Biochemist: The target is a phage gp6-like head-tail connector protein from Proteiniclasticum: MSLKNEPIQYLPMAKDRINVTFSHRDEDIKRMIAEAMVKIRAWVGQIDFDPESDVSDTVGILANEMLLDYVRYKWNGSGQYFMQEHRPAILTLQMEVAKRDKKK

The starting nanobody, numbered sequentially along its chain, is: QVQLVESGGGLVQAGGSLRLSCAASGSFSNVILRGWYRQAPGKQRELVAAILKSGYKKYADSVKGRFTISRDNAKNTVYLQMNSLKPGDTAVYYCNLLTIEGVSLVDYWGQGTQVTVSS

Predicted starting complex, target first:
Amino acid sequence: MSLKNEPIQYLPMAKDRINVTFSHRDEDIKRMIAEAMVKIRAWVGQIDFDPESDVSDTVGILANEMLLDYVRYKWNGSGQYFMQEHRPAILTLQMEVAKRDKKK
Amino acid sequence: QVQLVESGGGLVQAGGSLRLSCAASGSFSNVILRGWYRQAPGKQRELVAAILKSGYKKYADSVKGRFTISRDNAKNTVYLQMNSLKPGDTAVYYCNLLTIEGVSLVDYWGQGTQVTVSS
Repeated sequence: MSLKNEPIQYLPMAKDRINVTFSHRDEDIKRMIAEAMVKIRAWVGQIDFDPESDVSDTVGILANEMLLDYVRYKWNGSGQYFMQEHRPAILTLQMEVAKRDKKK
Repeated sequence: QVQLVESGGGLVQAGGSLRLSCAASGSFSNVILRGWYRQAPGKQRELVAAILKSGYKKYADSVKGRFTISRDNAKNTVYLQMNSLKPGDTAVYYCNLLTIEGVSLVDYWGQGTQVTVSS
């Protein structure tokens, strides 16, 4: 079963990232995950989100880590600072997406 | 400059256990993952396990259920607990650190530690 690009796929990882064990905020966290997907695509272009991306999938690995950090920032009320504090990571992901699209 | 120092390798009988350690020192930032790779004679280097910045863990199919990667961020150290070792696990094990430096991905590698599993 493939649930790539589905926020629910990331919920356990996101909760672990922010040290949450309760469930009454799960819908809020899923909304933050969905927002992360929209924002990251706006910054770097069309990518798939798959928490099971292989380590050799550089775009997938970088996207997963960025998504989880974005959720952490939103959870902590710091979402407005994410882009400026992660500019190197965003630029790196943009470059990796461009390399992927060129087919080496 | 970044240095990775592996330890904990050696000779062990099949069915036994070893714990590898890899301490990172020097100036680095934007860690993406820490990993363990291995290379047996005549074969290509292959991923054994990785732990991502988020804490998510990935394993090669051949080691799932037997090996466990973990880390201690305060010590900048990553560990590989290897249980139920088989002769096929014999290899040089290398630790890896993947970082973003500027806008580039940079890999750092240790010198390797020999693991030999006798039958």

Structural biologist: All structures and binding outcomes here are computed rather than measured.

Biochemist: The binder's Leu52, in CDR2, rests against target Glu65. How does L52F alter recognition?

Structural biologist: Predicted recognition improves, making this candidate the reference. Phe52 keeps the Glu65 contact and also reaches target Ile61, so the ring probably buries more hydrophobic helix surface.

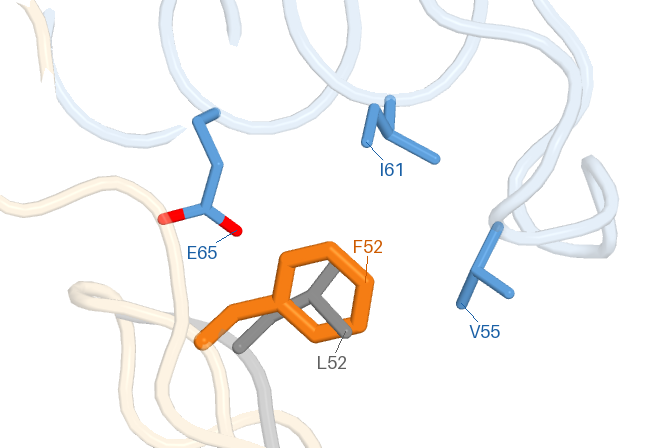
L52F near target Val55, Ile61 and Glu65, with the old side chain gray, the new one orange and target residues blue. Throughout, dashed lines are the polar contacts of just the one model drawn; some don't hold up in repeat predictions, and the text doesn't count them.

Biochemist: In CDR3, Leu105 sits among target Thr58, Leu62, Thr92 and Glu96. What happens to binding with L105Y?

Structural biologist: It is predicted to fall sharply, and no reliable pose emerges. The site appears fitted to leucine, with tyrosine perhaps too long and rigid.

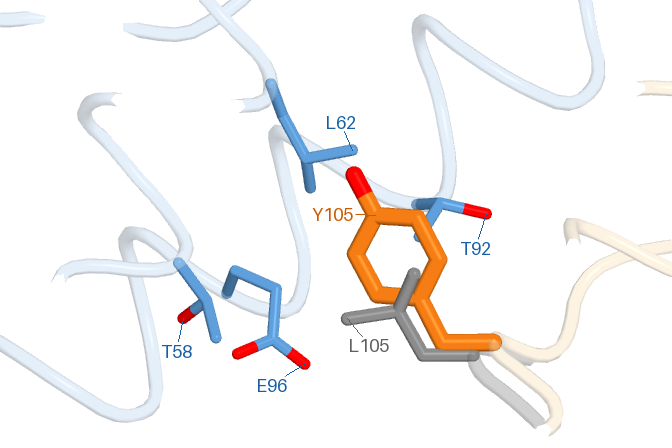
L105Y overlaid on the reference pose, with target Thr58, Leu62, Thr92 and Glu96.

Biochemist: Phe52 covers target Ile61 and Glu65, while Lys53 forms a backbone hydrogen bond to Glu65 and a salt bridge with Asp69. Does F52Y+K53S keep, gain or lose binding?

Structural biologist: It is expected to lose a great deal, leaving its placement uncertain. Burying a hydroxyl at 52 or losing the salt bridge could be costly, but the pair doesn't separate them.

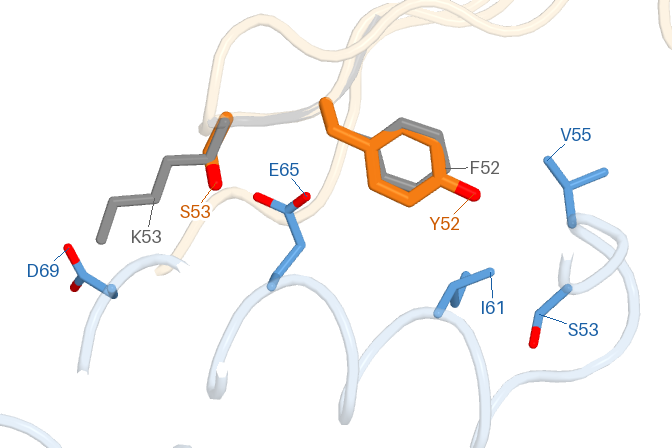
F52Y+K53S overlaid on the reference pose, with target Ile61, Glu65 and Asp69.

Biochemist: Neither Thr99 nor Glu101 in CDR3 touches the target consistently. Is T99V+E101Q better, worse or the same?

Structural biologist: Far better in the prediction, and it becomes the reference. Neither new residue makes steady contact, so contacts don't explain it. Valine might stabilise the loop, or removing a negative charge might ease the approach to an acidic surface.

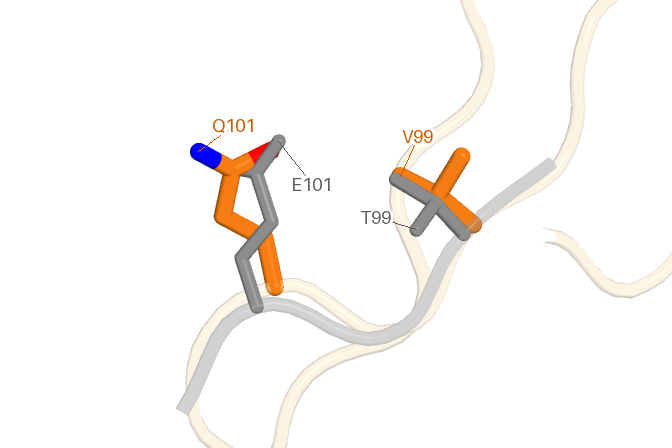
T99V+E101Q, with no target residue close enough to draw.

Biochemist: Asn30 in CDR1 grazes target Pro88. Is the N30K candidate a stronger binder?

Structural biologist: No, it is predicted to be weaker. Lys30 only brushes target His86 and Ala89, so in this setting it seems to add a charge without finding a partner.

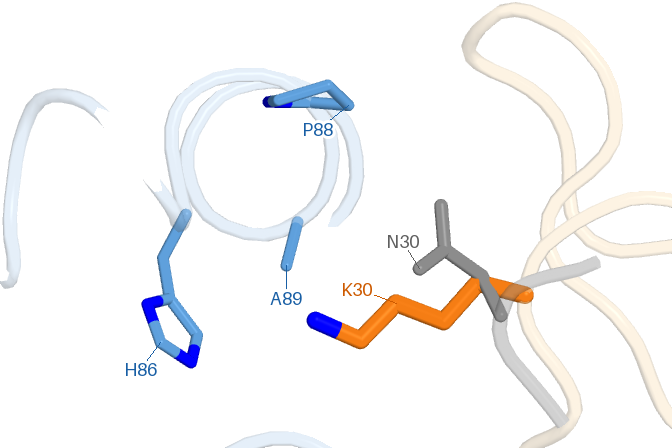
N30K near target His86, Pro88 and Ala89.

Biochemist: CDR2's Lys58 hydrogen-bonds to the backbone of target Ser53 and lies against Val55. How does K58Y change recognition?

Structural biologist: Modelled recognition becomes much worse, with no dependable binding mode. Tyrosine probably cannot reproduce lysine's flexible reach to that backbone, and it lacks a charge to complement the acidic target loop.

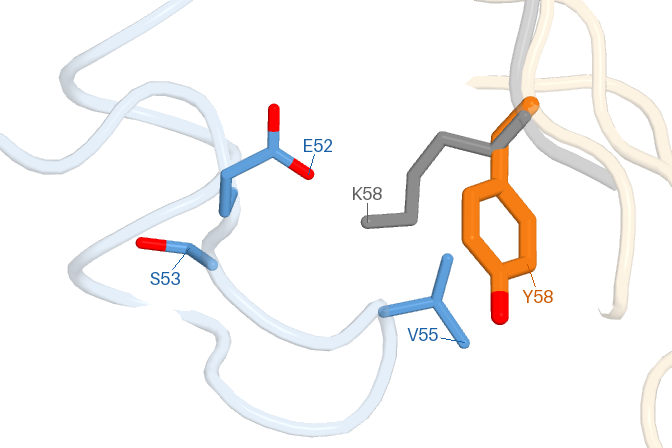
K58Y overlaid on the reference pose, with target Glu52, Ser53 and Val55.

Biochemist: Ser54 in CDR2 hydrogen-bonds to target Glu65 through both backbone and side chain, and CDR3's Ile100 contacts Ala89 and Thr92. What does S54T+I100F do to binding?

Structural biologist: Predicted binding drops steeply, and the complex is unresolved. Both edits add bulk, so either could disturb a close fit.

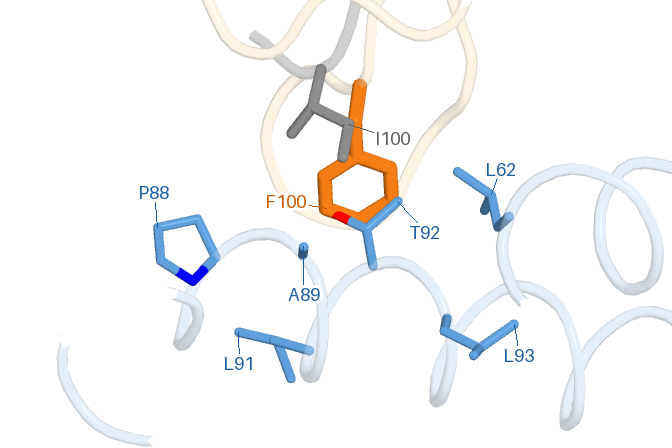
I100F overlaid on the reference pose, with target Leu62, Ala89 and Thr92.

Biochemist: Alongside Ile100 on target Ala89 and Thr92, Val103 touches Leu91 and Met95, and its backbone bonds to Thr92. Should I100L+V103T keep, gain or lose binding?

Structural biologist: A heavy loss is predicted, without a trustworthy pose. Leucine shifts the branch point and threonine puts a hydroxyl against hydrophobic residues. Either might loosen CDR3's hold on this helix.

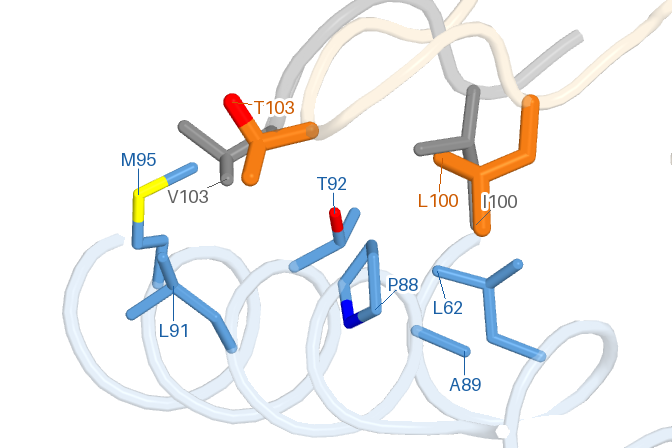
I100L+V103T near target Ala89, Leu91, Thr92 and Met95.

Biochemist: Tyr56 in CDR2 leans on target Met13, and Leu98 in CDR3 skims Ile61. How does Y56K+L98R compare with the reference?

Structural biologist: It is predicted to be far worse, with no settled placement. Both edits put charges beside hydrophobic target residues, a plausible penalty that I can't assign to either alone.

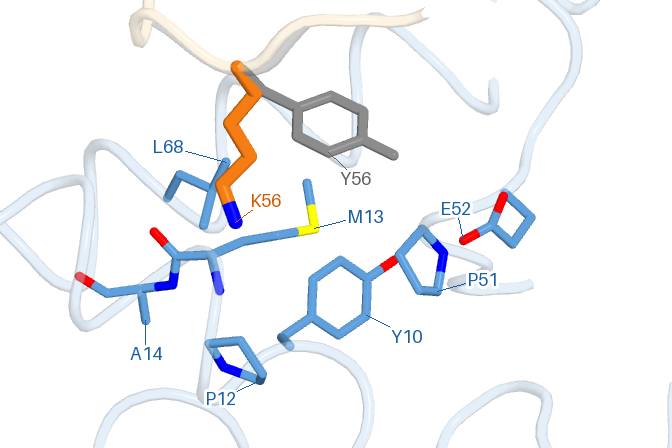
Y56K overlaid on the reference pose, with target Met13, Glu52 and Leu68.

Biochemist: Phe52 lies over target Ile61 and Glu65, and Lys53's steady contact is now its backbone bond to Glu65. Does F52H+K53Y bind more strongly?

Structural biologist: No, far more weakly in the prediction, and its orientation is unclear. Histidine may be too polar for Ile61, or tyrosine too bulky at 53.

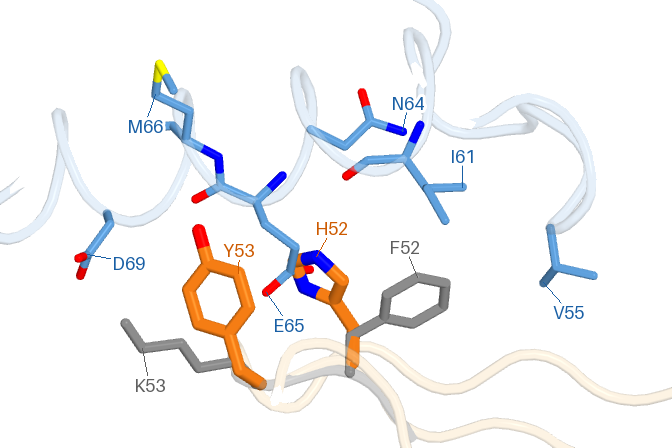
F52H+K53Y overlaid on the reference pose, with target Ile61, Glu65 and Asp69.

Biochemist: Again Asn30 grazes target Pro88, and Lys53 bonds to Glu65 through its backbone. How does N30K+K53G affect recognition?

Structural biologist: Computed recognition improves, and this becomes the reference. Gly53 keeps the backbone bond, and Lys30 forms a salt bridge with target Asp69. The binder's Leu33 gains contact with Val55, while Lys58 loses its own and Leu105 leaves Thr92. Since N30K alone was unfavorable, removing the Lys53 side chain may open the way to Asp69, though K53G is untested alone.

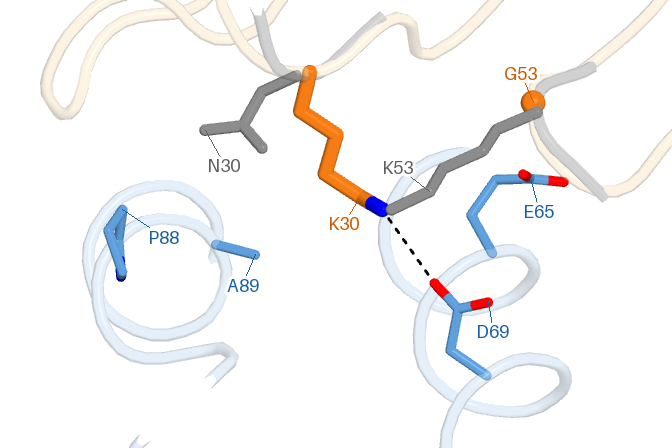
N30K+K53G near target Glu65, Asp69, Pro88 and Ala89.

Biochemist: CDR1's Ile32 nestles against target Ile61 and Leu62. What happens to binding with I32F?

Structural biologist: The prediction is a steep decline, with no credible pose. Phenylalanine is also hydrophobic, so shape is the likelier problem: the ring may not fit against the helix.

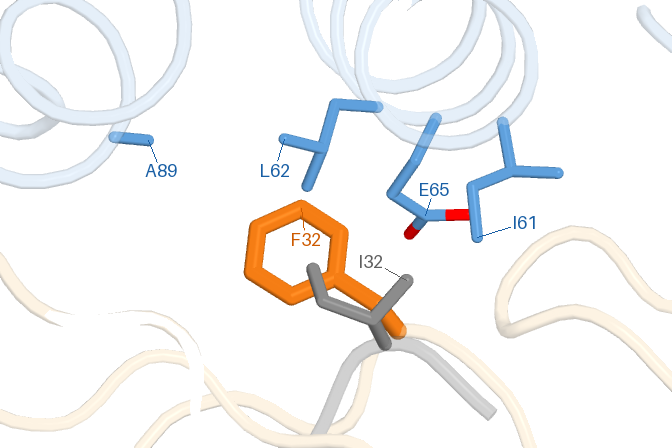
I32F near target Ile61, Leu62 and Glu65.

Biochemist: Leu33 in CDR1 touches target Val55, and Leu105 meets Thr58, Leu62 and Glu96. Does L33I+L105G keep, gain or lose binding?

Structural biologist: It is expected to lose much of it, and the interface is undefined. Glycine could leave a cavity and slacken CDR3, consistent with 105 needing a particular size, but L33I may contribute too.

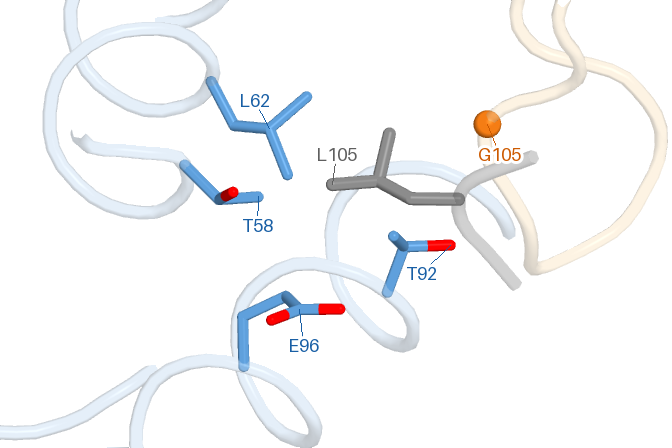
L105G near target Thr58, Leu62, Thr92 and Glu96.

Biochemist: Ile32 contacts target Ile61 and Leu62, while Ser54 bonds to Glu65 and now touches Leu68. Is I32V+S54E better, worse or the same?

Structural biologist: Far worse as modelled, with no convincing arrangement. Glutamate at 54 would probably repel Glu65, and valine offers less packing surface. Their shares are unknown.

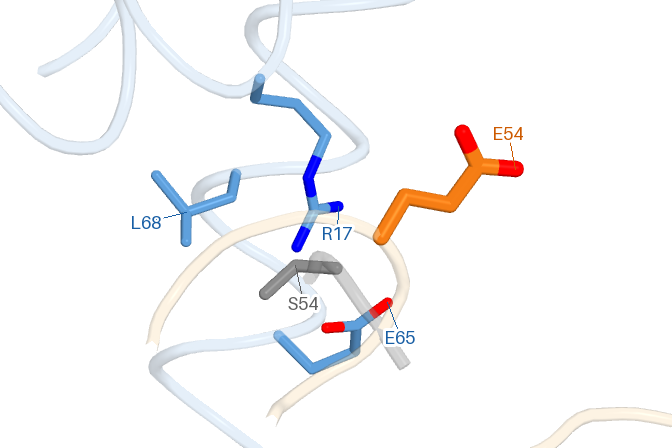
S54E near target Arg17, Glu65 and Leu68.

Biochemist: Ile100 now touches target Leu62, Ala89 and Thr92. Does I100L alone give a stronger binder?

Structural biologist: No, a much weaker one is predicted, again with an uncertain pose. The two residues are isomers, so isoleucine's branching near the backbone seems to matter. This edit could account for the I100L+V103T loss, leaving V103T's effect open.

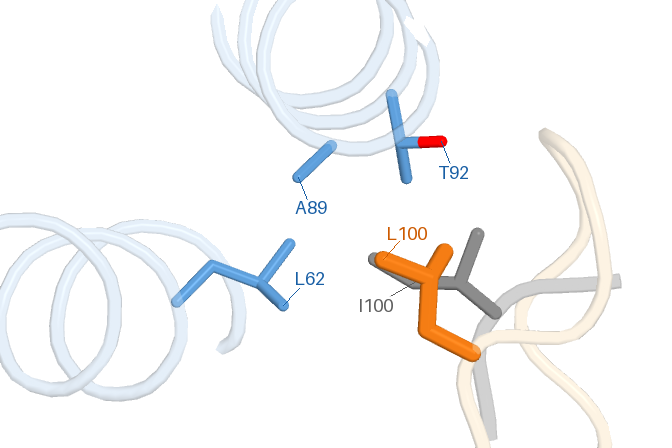
I100L near target Leu62, Ala89 and Thr92.

Biochemist: Lys30 pairs with target Asp69, and Gly53's backbone bonds to Glu65. How does K30Q+G53S alter recognition?

Structural biologist: Predicted recognition is about unchanged, so the reference stays. Gln30 loses the salt bridge and merely brushes target Ala89, and Leu33 leaves Val55. Ser53 keeps the backbone bond and adds another hydrogen bond to Glu65, which may compensate.

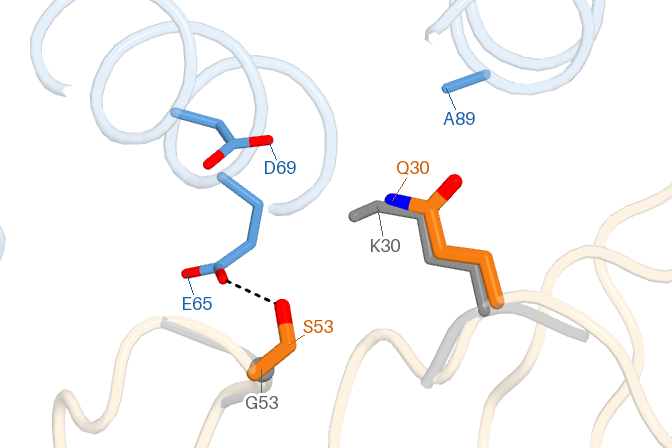
K30Q+G53S near target Glu65, Asp69 and Ala89.

Biochemist: In CDR3, Leu98 lightly touches target Ile61, as Ser104 does Thr92. What happens to binding with L98F+S104G?

Structural biologist: It is expected to stay about level, so neither edit is kept. Phe98 presses against Ile61, Gly104's backbone bonds to Thr92, and Leu105 trades Thr58 for Thr92. However, Ile100 and Val103 give up their Thr92 contact and bond, respectively. The gains and losses appear to cancel.

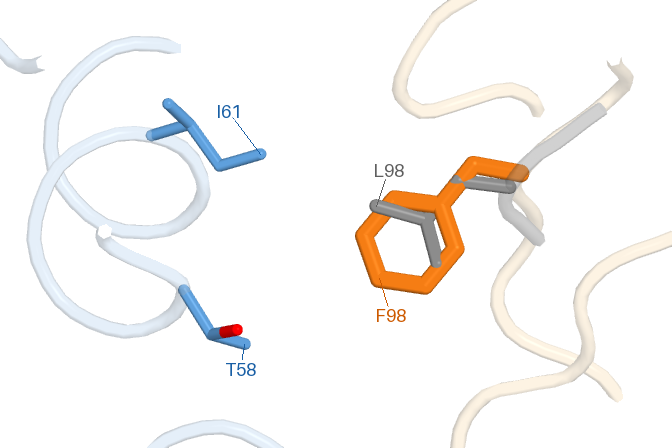
L98F near target Thr58 and Ile61.

Biochemist: Which design comes out best overall?

Structural biologist: The one carrying N30K+L52F+K53G+T99V+E101Q, predicted to bind far better than the start, with a confidently modelled interface: QVQLVESGGGLVQAGGSLRLSCAASGSFSKVILRGWYRQAPGKQRELVAAIFGSGYKKYADSVKGRFTISRDNAKNTVYLQMNSLKPGDTAVYYCNLLVIQGVSLVDYWGQGTQVTVSS

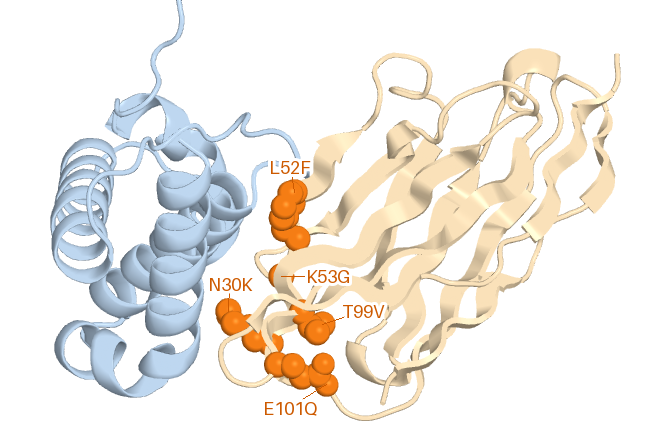
The final complex, target pale blue and binder pale orange, with side chains that differ from the start as orange spheres.

Biochemist: What does this target want from a binder?

Structural biologist: The predictions favor closely fitted hydrophobic side chains on its helices: Phe52 over target Ile61, Ile32 against Ile61 and Leu62, and Ile100, Val103 and Leu105 across the surface running from Leu62 to Leu91 and Thr92. Nearby, the binder's Leu33 and framework Leu47 cover target Val55, and Tyr56 covers Met13.

On the polar side, they favor Ser54 and the backbone at 53 bonding to target Glu65, and Lys58 reaching the backbone of target Ser53. Lys30 pairs with target Asp69 when 53 is glycine, though Gln30 with Ser53 does about as well. Val99 and Gln101 help as a pair without steady contact.

They argue against aromatic rings at binder positions 32, 58 and 105, leucine at 100, and lysine at 30 while 53 is also lysine. More tentatively, since the evidence comes from paired edits, avoid polar rings at 52, an acid at 54, glycine at 105 and positive charges at 56 and 98.